The target is the divalent-cation tolerance protein CutA from Alphaproteobacteria: MSMTAILTNCPDEAAADAIAEGLILARLAACANRYAPIRSLYHWQGTVAQESEVPLLLKTRPELADRAEAEIRRLHPYDCPPILRIAMEANADFLDWIRAETSG

The starting binder is a nanobody (VHH) of 121 residues: EVQLLESGGGEVQPGGSLRLSCAASGFTVSTNTMHWYRQAPGKQREWVSTIRSDGIIIYASSVKGRFTISRDNAKNTLYLQMSSLRAEDTAVYYCAKNPEGFSFRLRHAYWGQGTLVTVKP

The predicted pose of the binder on its target:
């Protein structure tokens, strides 16, 4: 028995909170963790650019990952948001809780 | 060349309404993802609303039900209709267009110069 965490970076806290609320209310995720702002570095037009972003981690059942990704993409201000999936193991009672809170 | 020009800001009483406009040139508003952001004195710029290129509309929780984003394709203009305004809505409001191409970021977005909204008691 396993779970899927989904990590996406957001441009700010308000955008992260809107995505989190959407996924939780739709029961596409059992919980959402909004982290403190991070510094992102990346290549852009031959130089290294940087910006502040807000990471959002959503925890759900593996079978909901496709639906969760689609809803995150719908709500996300980026045109091509990074939506990373992480397969995880966890304690059995936490996995049971995730399944219960994402049951429809 | 992409240009965005906000207008329609001003002073308003609590509970009042304002309509902000963002005249765009150098691209087509209706085929691009467009945003409104705001920045209150001493605070970081925060996201307010988005209209995606496919027409999907999204709002920050703090403005949902009070603000309406829209666009007029004939005038190539983005709007923000604000109602039930509160003191905490006081800010400079910015129009933004997502960067060109395949974008995973907003740092390289195009921004207007902003229009000031002041809600006074």
């Amino acid at each position: 028995m396993s779970m899927t965490a989904i990590l996406t970076n957001c441009p700010d806290e308000a955008a992260a909170d809107a995505i989190a609320e959407g996924l939780i209310l739709a029961r596409l995720a059992a919980c959402a963790n909004r982290y403190a702002p991070i510094r992102s570095l990346y290549h852009w037009q031959g130089t290294v650019a940087q910006e502040s972003e807000v990471p959002l981690l959503l925890k759900t059942r593996p079978e909901l990952a496709d639906r969760a990704e689609a809803e995150i993409r719908r709500l996300h201000p980026y045109d091509c948001p990074p939506i990373l999936r992480i397969a995880m193991e966890a304690n059995a009672d936490f996995l049971d809780w995730i399944r219960a809170e994402t049951s429809g | 060349e992409v240009q965005l020009l906000e207008s329609g800001g001003g002073e308003v009483q609590p509970g009042g309404s304002l309509r902000l406009s963002c005249a765009a040139s150098g691209f087509t508003v209706s085929t691009n993802t467009m945003h409104w952001y705001r920045q209150a004195p001493g605070k970081q710029r925060e996201w307010v609303s988005t209209i995606r290129s496919d027409g999907i509309i999204i709002y920050a929780s703090s403005v949902k039900g009070r603000f309406t984003i829209s666009r007029d394709n004939a005038k190539n203009t983005l709007y923000l209709q604000m109602s039930s305004l509160r003191a905490e809505d006081t800010a400079v409001y910015y129009c933004a267009k997502n960067p060109e191409g395949f974008s995973f970021r907003l740092r390289h977005a195009y921004w207007g110069q902003g229009t000031l909204v002041t809600v006074k008691p």

The site centres on a CutA loop running from H76 to C80. On one side lie helical target residues, including A14, A15, A18, E21, R74 and L75. On the other lie strands bearing the aromatic Y42 and W44 and the acidic E51 and E53. In the starting design, CDR3 spans the loop and strands, CDR1 meets the loop, and CDR2 covers the helix end leading into it. The binder's framework also takes part, with W47 lying against the three alanines and S61 hydrogen bonding to target E21.

All structures here are predicted, and every verdict on binding is computed from them rather than measured. Residues are numbered sequentially along each chain, without an antibody numbering scheme.

## Round 1: R105S

Under R105S, predicted binding to the target is better. In the starting design, this CDR3 arginine stretches across target Y42, E51 and E53 and forms a salt bridge with E53. Serine gives up the bridge and hydrogen bonds to Y42 and E51, while the binder's neighbouring F104 gains contact with target Y42 and W44. The smaller residue may let CDR3 settle against these aromatic rings, which could be worth more than the charge pair. The variant becomes the running best.

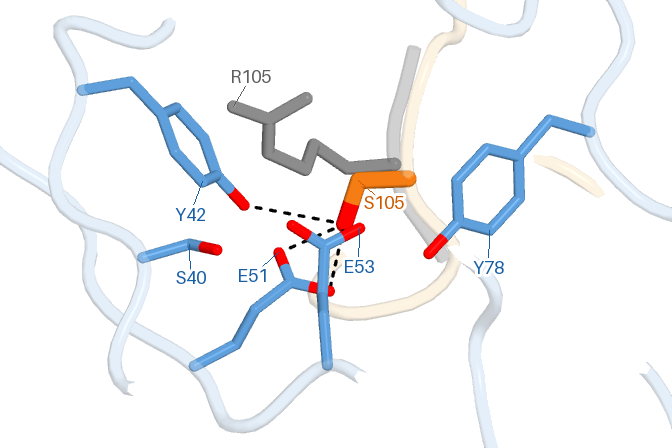
R105S near target S40, Y42, E51, E53 and Y78, with the old side chain in gray, the new one in orange and target residues in blue. Throughout, dashed lines are the polar contacts of just the one model drawn; the discussion ignores those that don't recur across predictions.

## Round 2: S103Q

With S103Q, predicted binding goes down. The CDR3 serine pairs its backbone with those of target D79 and C80. Glutamine keeps the C80 pairing, still bonds to the backbone of D79 and lies against Y78 and D79, but binder N98 loses its close fit against D79. A long side chain probably disturbs a junction that depends mainly on the main chain. S103 stays.

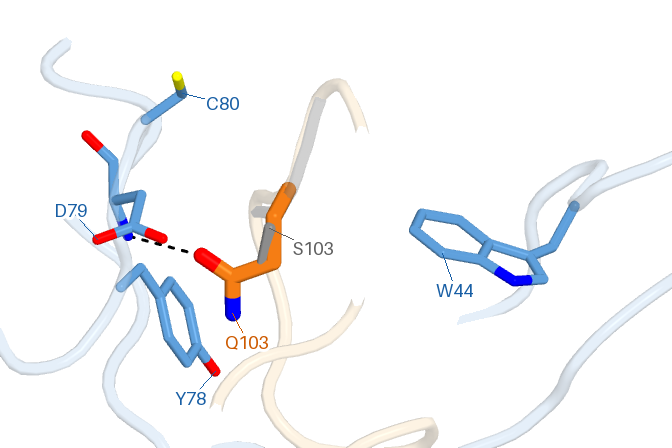
S103Q beside target W44, Y78, D79 and C80.

## Round 3: T33N

Once T33N is made, the modelled interaction is severely undermined. The CDR1 threonine hydrogen bonds to target D79, whereas the asparagine variant cannot be placed reliably on the target, so there are no new contacts to explain the loss. Asparagine can also donate hydrogen bonds, which suggests that this ability alone is insufficient here. The substitution is dropped.

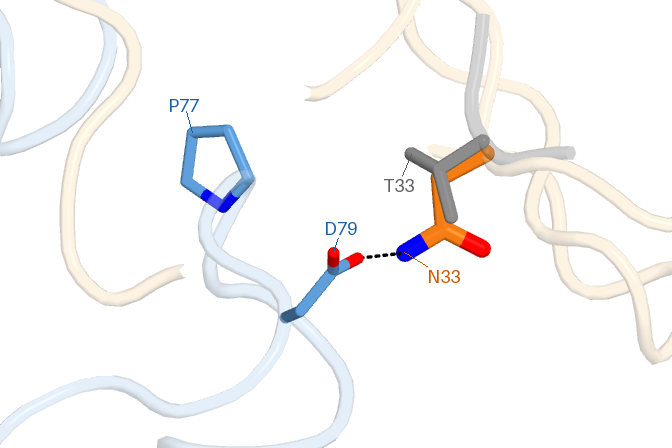
T33N with target P77 and D79.

## Round 4: T33Q

T33Q is predicted to weaken binding. Glutamine exchanges the threonine's bond to target D79 for one to the backbone of P77. Elsewhere, binder R52 loses its bond to the backbone of target Y78, and binder S103 gains contact with D79. Both amides fare worse than threonine, perhaps because such strongly polar groups are poorly suited to a position beside the target's proline ring. T33 is retained.

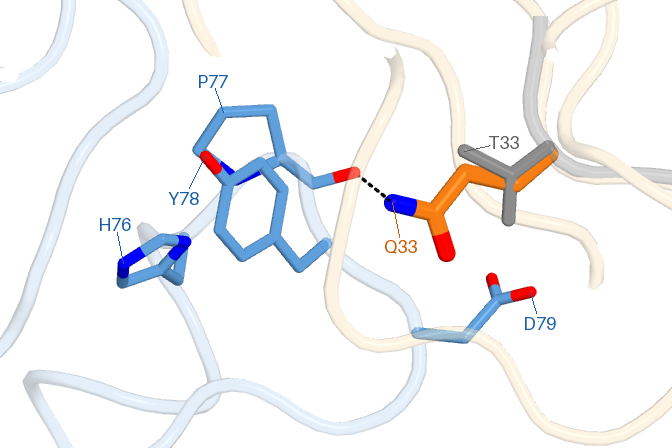
T33Q alongside target H76, P77, Y78 and D79.

## Round 5: N98H

Variant N98H gives about the same predicted affinity as the running best. This CDR3 asparagine bonds to target D79 and the backbone of P77. Histidine instead rests against Y78 and D79 and bonds to the D79 backbone. Binder I58 gains contact with target P77, but binder R52 loses its bond to Y78 and binder F104 parts from W44. The gains and losses appear to cancel, and N98 stays.

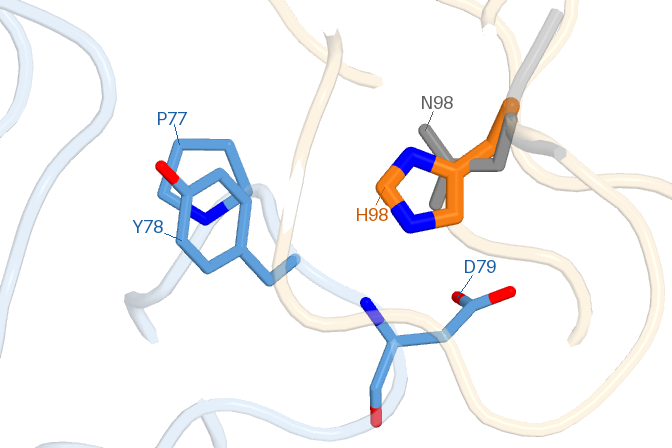
N98H near target P77, Y78 and D79.

## Round 6: T33Y/L106I

Under T33Y/L106I, computed binding is better. In CDR1, tyrosine replaces the hydrogen bond to target D79 with packing against P77 and D79; aromatic rings generally make good partners for proline. In CDR3, leucine touches target P11 and Y78, while isoleucine here touches only P11.

The surroundings adjust too. Binder R52 moves its bonds from the backbone of target H76 and Y78 to that of R74, and binder I58 reaches P77. Target D79 loses a bond from binder N98 and gains one from the backbone of binder S103. This round cannot divide the credit between the substitutions, and both enter the running best.

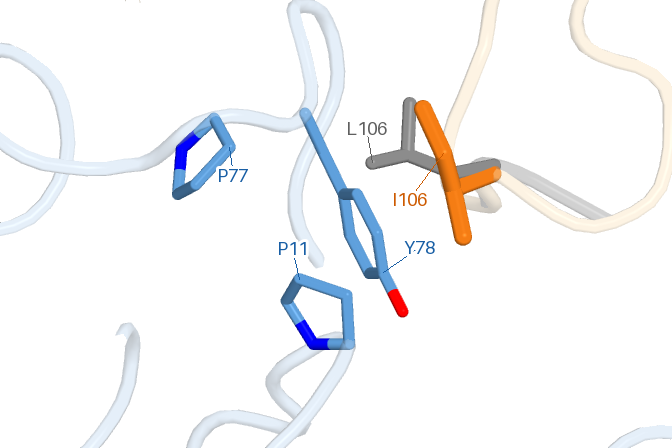
L106I among target P11, P77 and Y78.

## Round 7: R107L

With R107L, predicted binding stays about where it is. The CDR3 arginine bonds to the backbone of target Q50 and lies against E51, and leucine keeps only the E51 contact. Neither the positive charge nor that hydrogen bond seems essential, despite the acidic neighbour. The running best keeps R107.

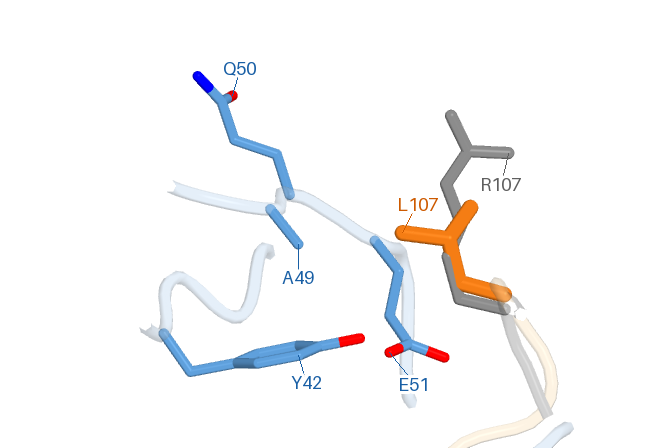
R107L beside target Y42, A49, Q50 and E51.

## Round 8: R52K

Once R52K is made, the predicted interaction is strengthened. The CDR2 arginine bonds to the backbone of target R73 and R74, and lysine keeps these partners while adding H76. Backbone carbonyls left exposed at the end of a helix form a natural site for a cation, and the compact ammonium group of lysine may fit among them better than a broad, flat guanidinium. K52 is carried forward.

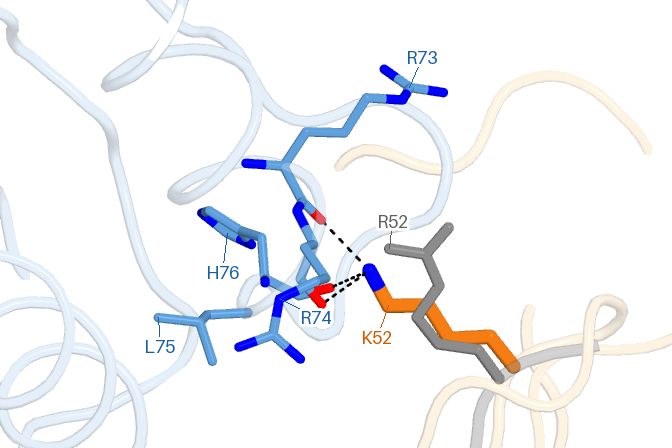
R52K with target R73, R74, L75 and H76.

## Round 9: Y33T/S103T

Variant Y33T/S103T is roughly level with the running best in predicted affinity. The tyrosine's contacts with target P77, Y78 and D79 give way to a threonine hydrogen bond to D79, and binder N98 gains bonds to D79 and the P77 backbone. At binder position 103, threonine keeps the backbone pairing with target C80 but loses that with D79. Binder K52 also loses its bond to target R74. The exchange appears balanced, and neither substitution is kept.

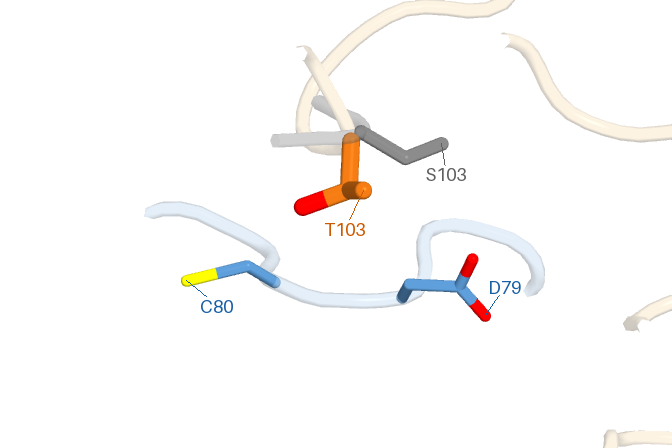
S103T next to target D79 and C80.

## Round 10: F102M

F102M leaves modelled binding essentially unchanged. Phenylalanine and methionine at this CDR3 position both rest against target C80. The contact seems to be served by nonpolar surface with or without an aromatic ring. F102 remains.

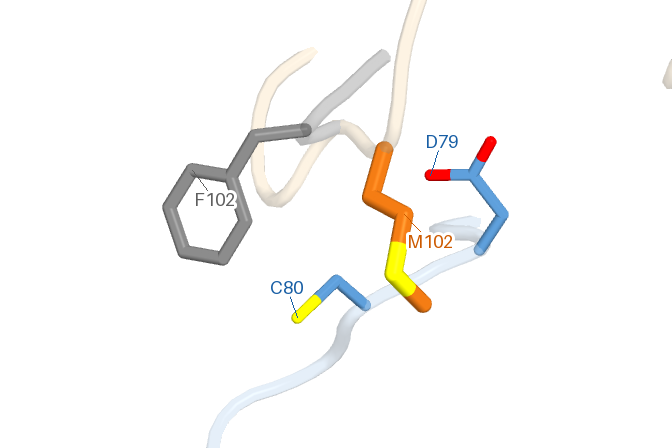
F102M near target D79 and C80.

## Round 11: S103G/R107G

Under S103G/R107G, predicted binding is largely unaffected. Binder G103 still bonds through its backbone to target D79 and C80. Binder G107 loses the arginine's bond to target Q50 and its packing against Q50 and E51, but makes a backbone bond to E51. Binder T50 also gains contact with target P77. The main chain appears able to do much of the work at both CDR3 positions. The running best is unchanged.

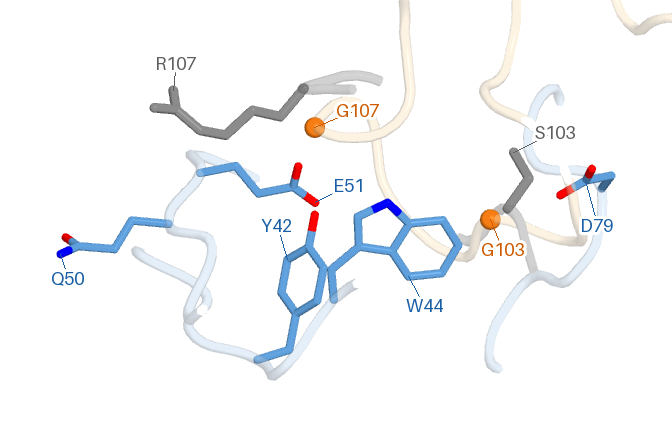
S103G/R107G with target Y42, W44, Q50, E51 and D79.

## Round 12: Y33T

With Y33T alone, expected binding stays roughly put. As in round 9, packing along target P77 to D79 is traded for a hydrogen bond to D79. Binder N98 regains its bonds to P77 and D79, and binder K52 loses its bond to target R74.

Threonine and tyrosine thus seem to offer comparable ways of holding the loop. This hints that L106I matters to the gain in round 6, although position 52 has since changed and L106I has not been tried alone. Y33 stays.

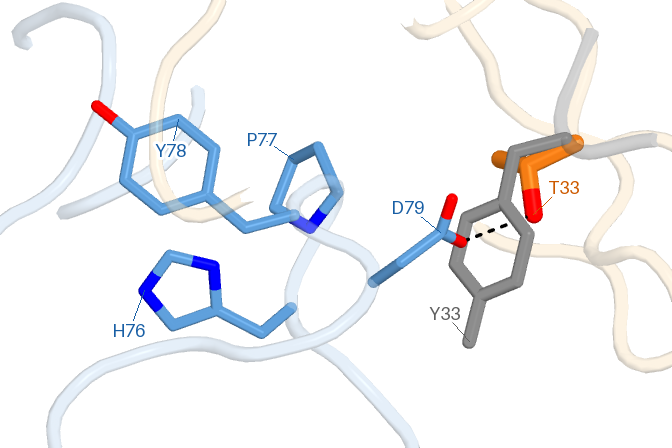
Y33T alongside target H76, P77, Y78 and D79.

## Round 13: I58K/S103G

Once I58K/S103G is made, the predicted interaction is greatly weakened. In the running best, I58 of CDR2 covers target L75, H76 and P77, and binder S103 pairs with the loop backbone. The variant yields no dependable model of the complex. Because S103G is tolerated alongside R107G, the likelier cause is lysine, which would put a charge against a largely nonpolar patch, but its effect is not isolated. Both substitutions are dropped.

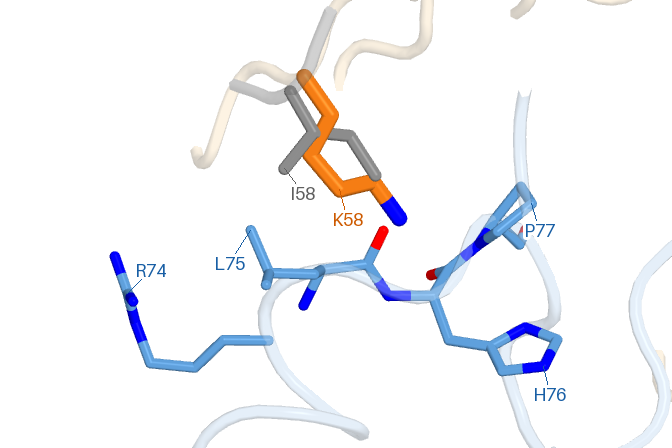
I58K beside target R74, L75, H76 and P77.

## Round 14: I56N

I56N leaves predicted binding about the same. The CDR2 isoleucine leans against target R74, whereas asparagine hydrogen bonds to that residue's backbone. A polar contact can apparently stand in for a nonpolar one here. I56 is retained.

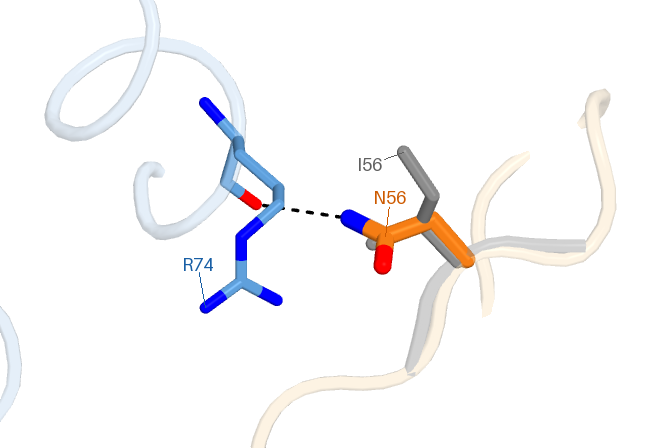
I56N next to target R74.

## Round 15: G101N

Variant G101N comes out near parity in computed affinity. The CDR3 glycine only grazes target D79, and asparagine finds no consistent partner on the target. The position probably lies too far from the surface for this change to matter, and G101 stays.

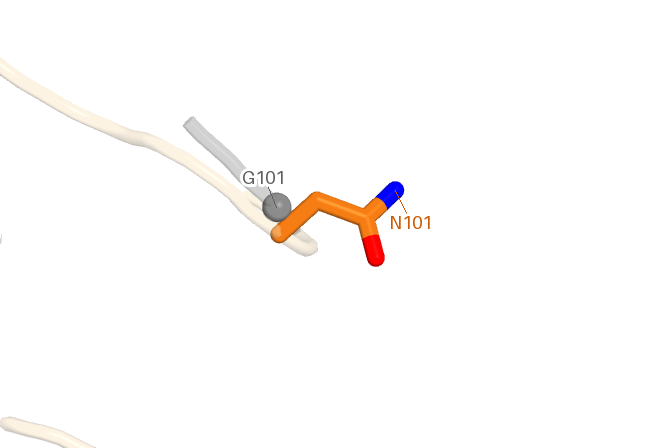
G101N, with no target residue close enough to be drawn.

## Round 16: K52E/F104I

Under K52E/F104I, predicted binding is far worse. Beforehand, binder K52 bonds to the backbone of target R73, R74 and H76, and F104 in CDR3 lies against target Y42. Afterwards, the binder's placement is too uncertain to assign contacts. Glutamate cannot donate those bonds and would bring negative charge toward carbonyl oxygens, while isoleucine removes an aromatic partner for Y42. Either or both could be responsible, and neither is kept.

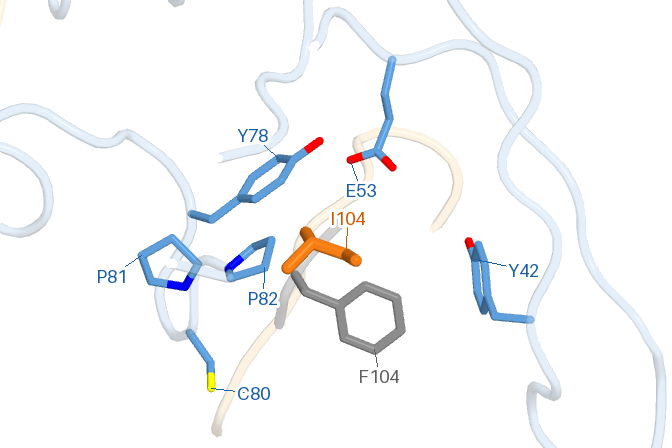
F104I, with the variant laid onto the earlier design's pose, near target Y42, E53, Y78, C80, P81 and P82.

## Round 17: T50F

With T50F, predicted binding falls sharply. The CDR2 threonine makes only glancing contact with target P77, whereas phenylalanine presses against L75, H76 and P77. As it does, binder Y33 and W47 lose contact with P77, and binder I58 loses contact with H76. The large ring seems to displace neighbours that already cover this surface well. T50 remains.

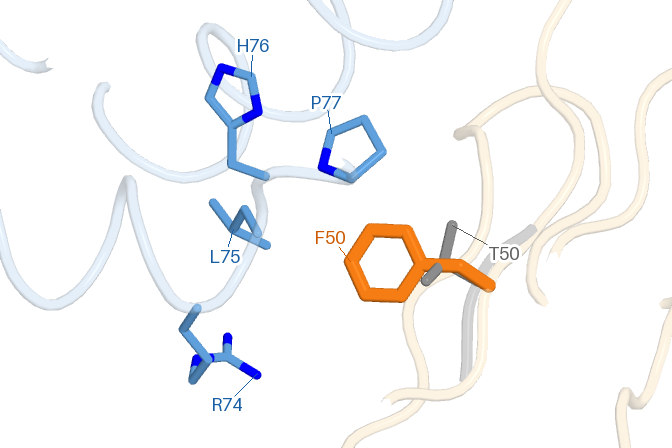
T50F with target R74, L75, H76 and P77.

## The resulting design

The best design overall carries T33Y/R52K/R105S/L106I. It is predicted to bind far better than the start, and its interface is modelled with confidence.

Its sequence is: EVQLLESGGGEVQPGGSLRLSCAASGFTVSTNYMHWYRQAPGKQREWVSTIKSDGIIIYASSVKGRFTISRDNAKNTLYLQMSSLRAEDTAVYYCAKNPEGFSFSIRHAYWGQGTLVTVKP

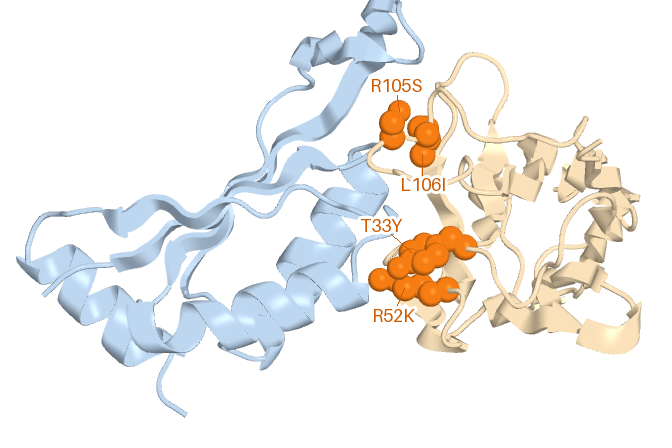
The whole final complex, with the target in pale blue, the binder in pale orange and the side chains that differ from the start as orange spheres.

## What this target asks of a binder

The predictions favor close, uncrowded cover around target P77, supplied by binder Y33, H35, W47 and I58, with a small residue at position 50. Position 33 accepts tyrosine or threonine but fares poorly with asparagine or glutamine. At position 52, lysine is preferred to arginine for the backbone carbonyls at the end of the target helix. Framework W47 and S61 keep their contacts with the target's helical surface in the final design, though neither is varied.

In CDR3, the predictions favor serine over arginine at 105, facing target Y42 and E51, with the rings of binder F104 and H108 also against Y42. They favor a small residue at 103, where the backbone pairs with target C80, and isoleucine at 106 fits against target P11 and Y78. Binder positions 56, 101, 102 and 107 tolerate the replacements tried.

The changes to avoid are a bulky ring at 50, an amide at 33 and a long side chain such as glutamine at 103. Lysine at 58, glutamate at 52 and loss of the ring at 104 are also suspect, although the predicted losses there come only from paired substitutions.